Nanobody designs against the type VI secretion system protein ImpM

Target, ImpM from Sphingomonadaceae (possibly a single domain): MSGARLFGKLPAHGDFVARGLGAAERDALDAWLSGEMLAARAALGSDFEERYDRAPPWRFAGPDGAGVLVASVDGVGRRFPLYLALAGAGDDTTEQVEDLVYRAFGEGWDVDRLVAEVGTLVPAGESGASASRWWTLGGEGFMPASCEGERPEGLLAKMLSSEVNA

Starting binder, a 118-residue nanobody: QVQLVESGGGLVQAGGSLRLSCAASRSNFYVIRMGWYRQAPGKQRELVADIGRFGTTTYADSVKGRFTIARDNAKNTAYLQMNSLKPEDTAVYYCNAEFFGLRHKSLWGQGTQVTVSS

Folding the sequences together gives this model.
């Protein structure tokens, strides 16, 4: 069985999708990400959609696995992120997961195809990850950043914010 | 591996219209953002318009209301509709696209000349 755990929105689907999650974990992710969306909309106001549409992914790694959080939409254009983790994976695997999510967006994969492709990954083993970490490499208009925690508060607002030096 | 192919430039009289196209050469690479920049002789390259992956657009003040950017995600193609063209719009127009990836690599097209005669 695939160790993929997925929650959020994917353009091939008209509503939320979830795979590989128990009800408690899905509800916790839903509550966290829904709160993050509300906070980010409040913080960015009229800039939210411009920033969201151009945002780079965040990667994470922790004791139970590694994965990504990516700005996404459903099939009718409603914005909500996609969370995708692979159990037992280390931080070197996050690039491969990210690549598969981008391919899913570009090629129109449904959620079951995406989960199947993630399931073919050979985890790049890195031992010693004792706490959850998040990072982004940034992009045009987005500074690199990192933070700690399993479900950090303010992650999405931080992901979407442009840091102005001075 | 992936290239941007531009088309649609040319010579047009003031008040006229042109439509520029920019297509990514591979459909299996996902484009985060596509945009158009222009450079007139002796001037720096400036942003004209861009469009994000979910449709949010940005325009330079000098082209607002006259130019419209759109994208067709299925074709990885952006279009710039340029209406009410003025001689000061004369420039080489460059397509730029940022792709998903580890390094957030962006690519530039070769440019297409737009000449607006008075």
């Amino acid at each position: 069985m695939s160790g993929a755990r997925l929650f959020g929105k994917l353009p091939a689907h008209g509503d939320f999708v979830a795979r590989g999650l128990g009800a408690a974990e899905r509800d916790a992710l839903d509550a966290w990400l829904s709160g993050e969306m509300l906070a980010a909309r409040a913080a960015l106001g009229s800039d939210f959609e411009e920033r969201y549409d151009r945002a780079p992914p965040w990667r994470f790694a922790g004791p139970d696995g590694a994965g990504v959080l990516v700005a996404s939409v459903d099939g009718v254009g409603r914005r909500f992120p996609l969370y995708l983790a692979l159990a037992g994976a280390g931080d070197d695997t996050t690039e491969q997961v990210e690549d598969l999510v981008y391919r899913a967006f570009g090629e129109g994969w449904d959620v079951d195809r995406l989960v199947a492709e993630v399931g073919t990954l050979v985890p790049a083993g890195e031992s010693g990850a004792s706490a959850s970490r998040w990072w982004t490499l940034g992009g045009e208009g987005f500074m690199p950043a990192s933070c700690e925690g399993e479900r950090p508060e303010g992650l999405l607002a931080k992901m979407l914010s442009s840091e102005v030096n001075a | 591996q992936v290239q941007l192919v531009e088309s649609g430039g040319g010579l047009v009289q003031a008040g006229g219209s042109l439509r520029l196209s920019c297509a990514a050469s591979r459909s299996n690479f996902y484009v985060i953002r596509m945009g158009w920049y222009r450079q007139a002789p002796g001037k720096q390259r400036e942003l004209v318009a861009d469009i994000g992956r979910f449709g949010t657009t940005t325009y330079a003040d000098s082209v607002k209301g006259r130019f419209t950017i759109a994208r067709d995600n299925a074709k990885n193609t952006a279009y710039l509709q340029m209406n009410s063209l003025k001689p000061e719009d004369t420039a080489v127009y460059y397509c730029n696209a940022e792709f998903f990836g580890l390094r957030h690599k962006s690519l530039w097209g070769q440019g297409t000349q737009v000449t607006v005669s008075s």

The site spans an acidic stretch of target helix (Glu49, Glu50, Asp53) that also carries Arg54, a neighboring patch at Ala71 to Val73, an aromatic helix face (Tyr102, Phe105) and a loop bearing Glu140. Numbering is sequential along each chain rather than by an antibody scheme. Nothing here is measured in a lab: every structure and effect is computed. Each round edits the binder and is compared with the baseline, the best design so far.

Round 1. Phe100→Thr replaces a CDR3 ring that rests against target Tyr102. On this prediction, the edit would make binding stronger, and it enters the baseline. Threonine still touches the tyrosine, so a large aromatic seems unnecessary here, though the contacts do not explain the gain.

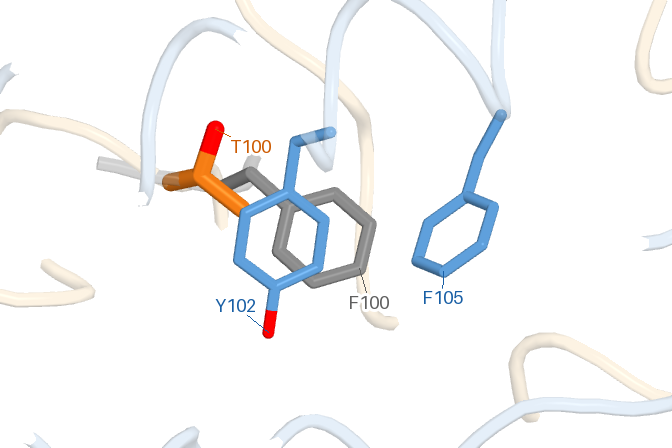
Phe100→Thr beside target Tyr102 and Phe105, with the old side chain gray, the new one orange and target residues blue. Here and below, any dashes link polar atoms that lie close in one sampled model; some don't hold up in repeat predictions, and the text doesn't count them.

Round 2. Ile32→Tyr in CDR1 comes with Leu102→His in CDR3. The isoleucine touches target Arg54 and Tyr102; the leucine has no lasting contact. Should both be adopted, the target is predicted to be held much more tightly, and both carry forward. The pose shifts and binder Tyr32 makes no stable contact. The histidine nestles among target Pro57, Arg59, Glu98, Thr136 and Leu137, hydrogen bonding to all five, through their backbones for the proline and leucine. A ring that both donates and accepts hydrogen bonds plausibly suits this polar pocket, but the two edits are not separated.

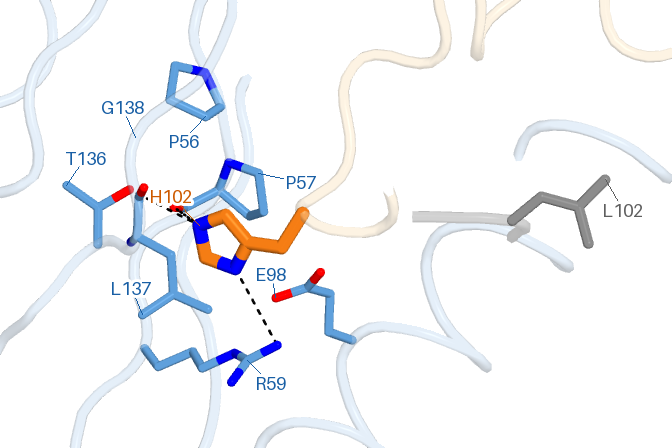
Leu102→His near target Pro57, Arg59, Glu98, Thr136 and Leu137, with the old binder laid onto the new pose.

Round 3. Tyr30→Arg in CDR1 accompanies Gly52→Glu in CDR2. The tyrosine lies against target Pro11, Val73 and Phe105, while the glycine grazes target Asp53 and Arg54. With these edits in place, predicted binding is far weaker, and the baseline stands. No reliable pose emerges. Arginine may fit the nonpolar patch poorly, or glutamate may crowd and repel target Asp53.

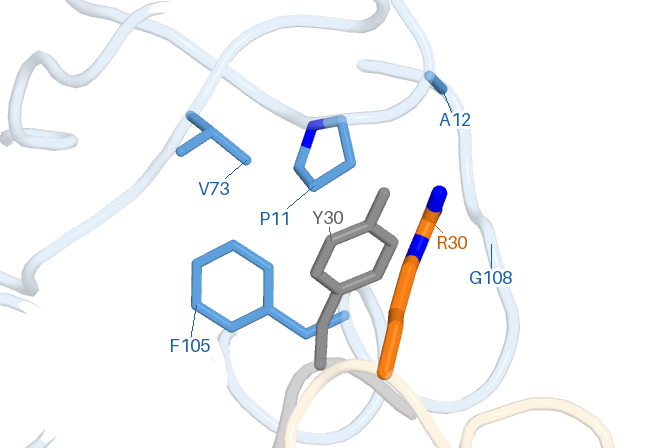
Tyr30→Arg near target Pro11, Val73 and Phe105, with the variant laid onto the earlier design's pose.

Round 4. Tyr30→Ser removes the same ring, and Arg103→Lys changes a CDR3 residue salt-bridged to target Asp99. Here the pair raises predicted binding and joins the baseline. Serine only brushes target Phe105 and Gly106, and lysine keeps the bridge. Binder Arg33 gains contact with target Arg54, and binder Arg53 with target Phe105. The smaller residue may let the loops settle closer, though either edit could be responsible.

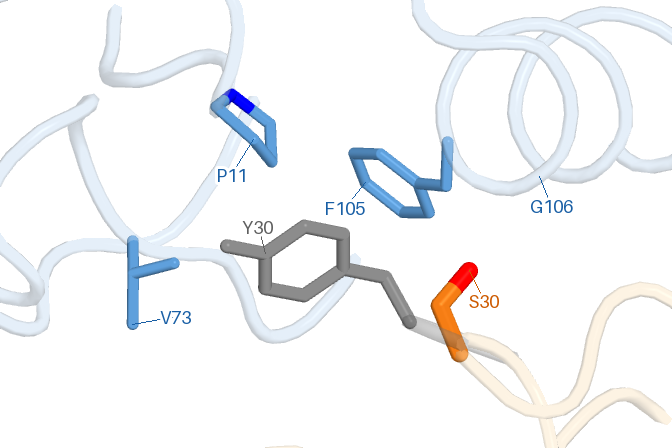
Tyr30→Ser near target Pro11, Val73, Phe105 and Gly106.

Round 5. Asp50→Ser and Phe54→Leu both alter CDR2. The aspartate forms a salt bridge with target Arg54; the phenylalanine sits among target Tyr52, Asp53 and Ala71 to Val73, its backbone bonded to target Arg79. If these edits are introduced, binding is expected to weaken sharply, so neither is kept. Leucine reaches only target Tyr52, Asp53 and Val73. Serine loses the bridge, and binder Arg33 now sits near target Arg54, probably an unfavorable meeting of positive charges.

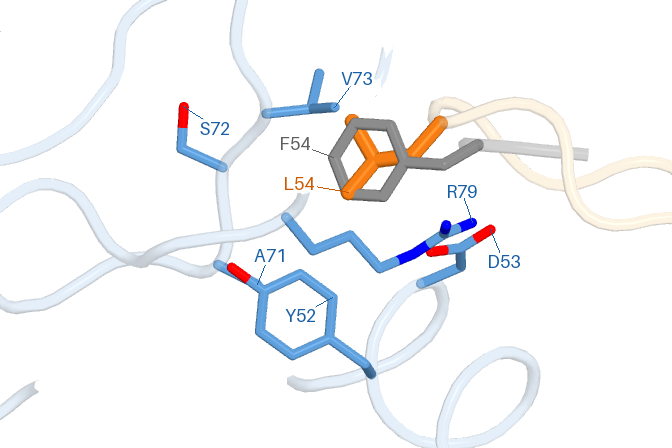
Phe54→Leu among target Tyr52, Asp53, Ala71, Ser72, Val73 and Arg79.

Round 6. Gly52→Ser adds a side chain beside target Asp53 and Arg54, while Glu98→Asp shortens a CDR3 residue touching the like-charged target Glu140. On this prediction, the pair would make binding much weaker, and it is dropped. Serine hydrogen bonds to target Asp53, but the new aspartate loses contact, and the salt bridges from binder Arg33 to target Glu140 and binder Asp50 to target Arg54 disappear. One new bond seems poor compensation for two bridges.

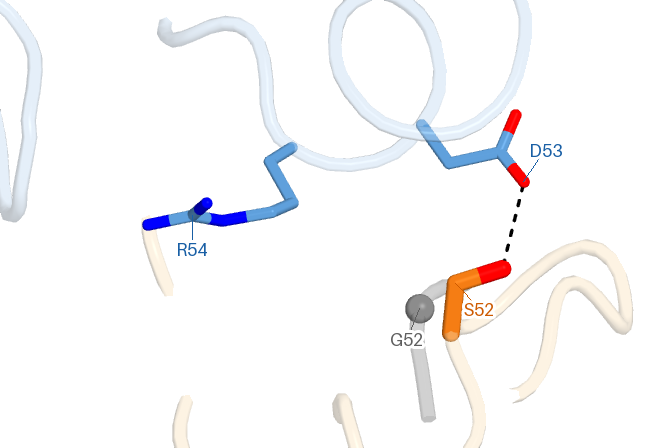
Gly52→Ser beside target Asp53 and Arg54.

Round 7. His102→Thr changes the residue bonded throughout the pocket around target Arg59 and Glu98. Should it be adopted, the target is predicted to be held about equally tightly; the baseline keeps histidine. Threonine touches target Arg59 and Leu137 and bonds to target Glu98 through both side chain and backbone. This smaller polar anchor apparently suffices, so histidine's full network may be unnecessary.

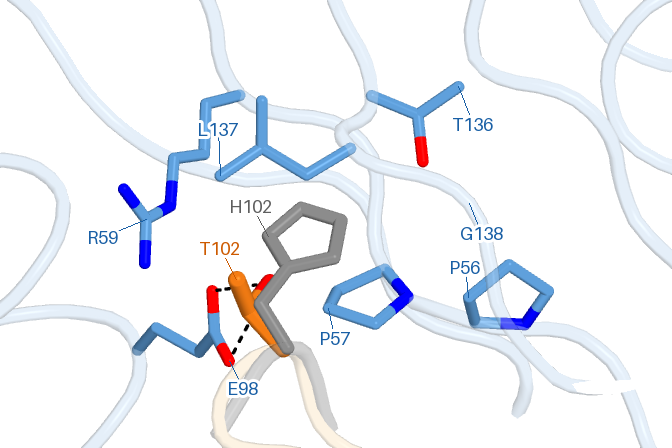
His102→Thr among target Pro57, Arg59, Glu98, Thr136 and Leu137.

Round 8. Thr56→Gln in CDR2 is paired with Lys103→Asp. The threonine lies along target Glu49, Glu50 and Asp53, bonding to target Asp53 and Arg54 through side chain and backbone; the lysine pairs with target Asp99. With both edits in place, modelled binding is far weaker than for the baseline, which stays. Glutamine retains the backbone bonds but loses the side-chain ones. The new aspartate loses contact, as expected of an acid facing another acid, and binder Arg33 no longer bridges to target Glu140.

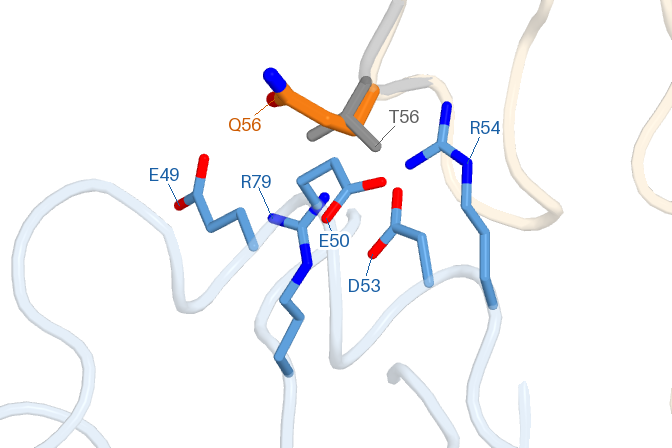
Thr56→Gln beside target Glu49, Glu50, Asp53 and Arg54.

Round 9. Thr56→Arg replaces that same helix-bound threonine, and Thr100→Gln lengthens a residue lightly touching target Arg54 to Pro57 and Tyr102. Here the edits greatly lower predicted binding and are discarded. The pose is too uncertain to assign contacts. Although arginine complements the helix's acids in charge, either longer side chain may lack room.

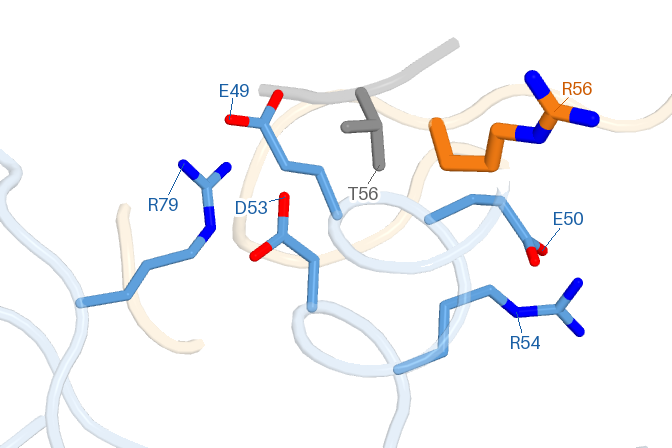
Thr56→Arg near target Glu49, Glu50, Asp53 and Arg54.

Round 10. Asn28→Ser changes a CDR1 residue bonded to the backbone of target Gly106, and Thr56→Gln again replaces the threonine bonded to target Asp53 and Arg54. If both are introduced, binding is predicted to weaken, leaving the baseline unchanged. Serine preserves asparagine's contacts, while glutamine bonds to target Arg54 but lacks the side-chain bond to target Asp53, a possible cause. The steeper fall in round 8 suggests that reversing the charge at binder position 103 carries its own cost.

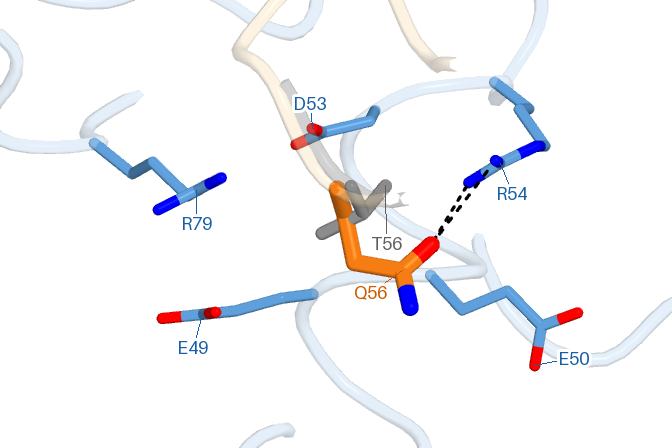
Thr56→Gln near target Glu49, Glu50, Asp53, Arg54 and Arg79.

Round 11. Val31→Leu enlarges a CDR1 residue resting on target Tyr102 and Phe105. On this prediction, the edit would make binding weaker, so valine stays. Leucine keeps both contacts and reaches target Gly106, but binder Asn28 loses its hold on that glycine. The extra bulk may displace its neighbor.

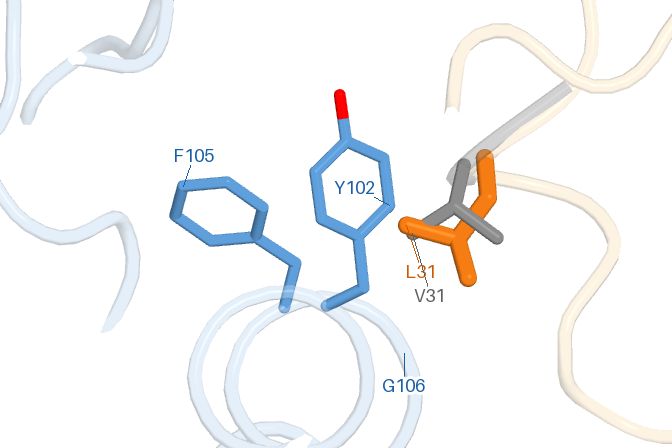
Val31→Leu against target Tyr102, Phe105 and Gly106.

Round 12. Phe54→Leu and Thr56→Ser shrink two residues, one sitting between target Tyr52 and Val73 and the other along the acidic helix. Should they be adopted, the target is expected to be held more weakly; neither carries forward. Leucine keeps all of phenylalanine's partners this time. Serine keeps the hydrogen bonds and adds one to the backbone of target Glu49, but loses touch with target Glu50. With so much preserved, looser filling of the surface is a tentative explanation.

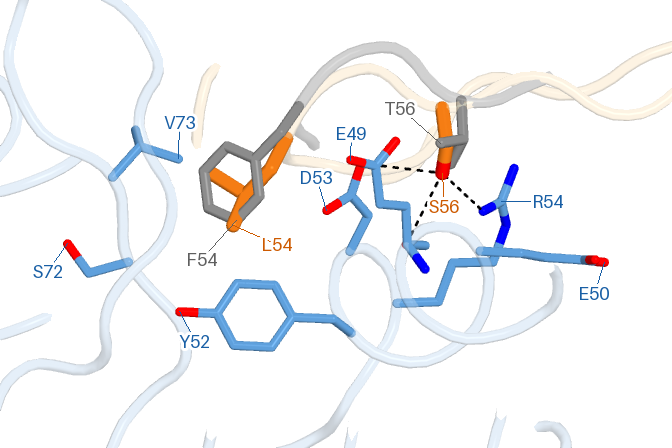
Thr56→Ser and Phe54→Leu near target Glu49, Glu50, Tyr52, Asp53, Arg54 and Val73.

Round 13. Asp50→Gly removes the salt-bridge partner of target Arg54, and Ile51→Gln changes a neighbor that just brushes it. With these in place, predicted binding is weaker than for the baseline, which is retained. Neither new residue holds a contact. Binder Arg33 again approaches target Arg54 and loses target Glu140, suggesting that the aspartate helps organize these charges.

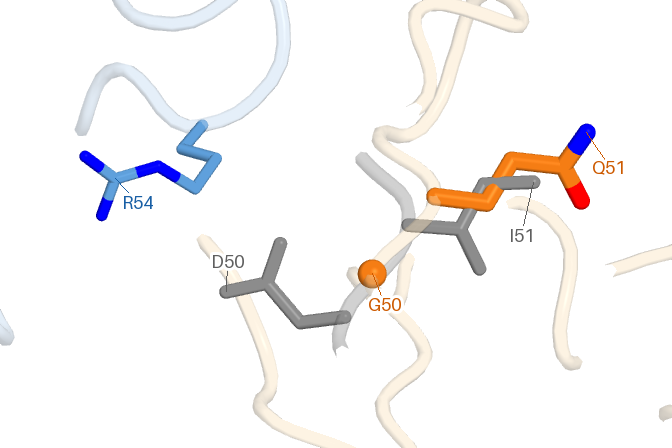
Asp50→Gly and Ile51→Gln near target Arg54.

Round 14. Asp50→Arg alone reverses the charge paired with target Arg54. Here the edit sharply lowers computed binding and is not kept. Arginine only skims target Glu50, and binder Arg33 is once more close to target Arg54. All three replacements for this aspartate share that arrangement, which points to a need for negative charge here.

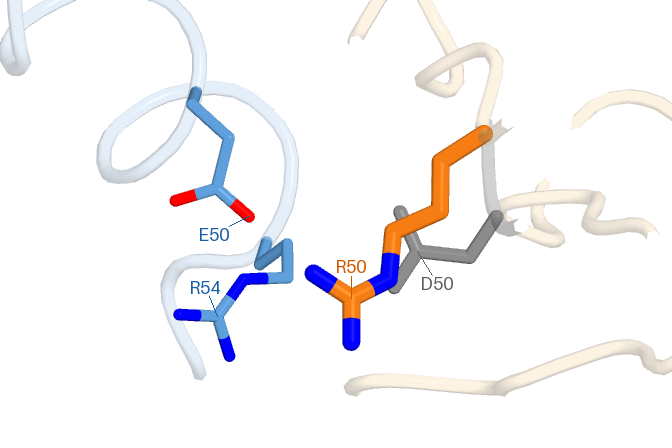
Asp50→Arg near target Glu50 and Arg54.

Round 15. Gly55→Asp changes a CDR2 residue whose backbone bonds to target Asp53, and Phe99→Ile a CDR3 ring against target Tyr102. If these are introduced, binding is predicted to weaken greatly, and the baseline holds. Isoleucine still meets the tyrosine, but binder Val31 no longer does. The new aspartate loses the backbone bond, and binder Arg33 loses its salt bridge. Repulsion from target Asp53, lost glycine flexibility or the missing ring could each contribute.

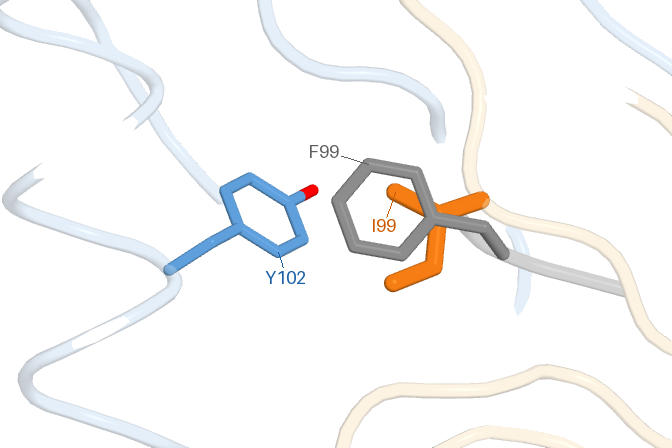
Phe99→Ile beside target Tyr102.

Round 16. Thr56→Gly strips the side chain bonded to target Asp53 and Arg54, while His102→Leu replaces the ring in the pocket at target Glu98. On this prediction, the pair would make binding much weaker, and it is set aside. Glycine keeps only backbone bonds. Leucine touches target Arg59 and Glu95 and keeps the backbone bond to target Glu98, but its side chain cannot hydrogen bond. Losing two polar anchors probably explains the fall, in unknown proportions.

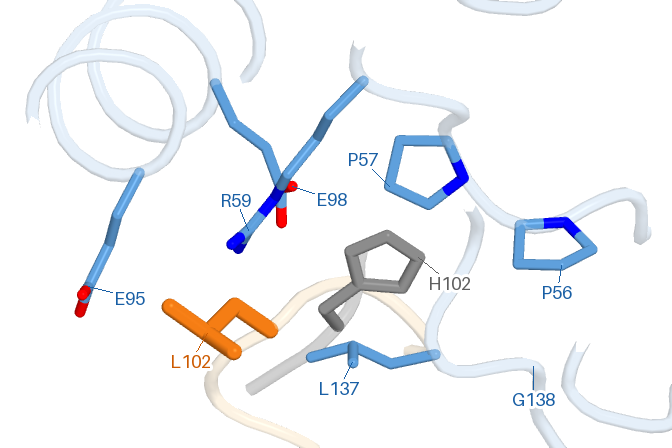
His102→Leu near target Arg59, Glu95, Glu98 and Leu137.

The best design is the round 4 baseline, carrying Tyr30→Ser, Ile32→Tyr, Phe100→Thr, Leu102→His and Arg103→Lys. Its modelled interface is confident, and it is predicted to bind far better than the start.

Final sequence: QVQLVESGGGLVQAGGSLRLSCAASRSNFSVYRMGWYRQAPGKQRELVADIGRFGTTTYADSVKGRFTIARDNAKNTAYLQMNSLKPEDTAVYYCNAEFTGHKHKSLWGQGTQVTVSS

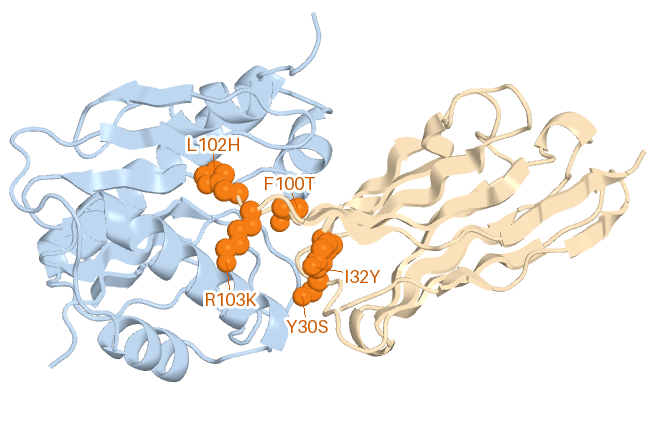
The final complex, with the target pale blue, the binder pale orange and side chains that differ from the start as orange spheres.

The predictions favor a CDR2 fitted closely to the target's acidic helix: Asp50 opposite target Arg54, Phe54 between target Tyr52 and Val73, a compact hydroxyl-bearing Thr56, and glycines at 52 and 55. In CDR3 they favor histidine or threonine at 102 to bond with target Glu98, a positive residue at 103 for target Asp99, and threonine at 100. Binder Val31 and Phe99 cover target Tyr102, while binder Asn28 holds target Gly106 and binder Arg33 pairs with target Glu140. The clearest things to avoid are a positive charge at binder position 50 and extra bulk at 31, each tested alone. Paired edits also argue, less firmly, against a neutral residue at 50, side chains at 52 or 55, smaller residues at 54 or 99, replacing Thr56, leucine at 102 and an acid at 103.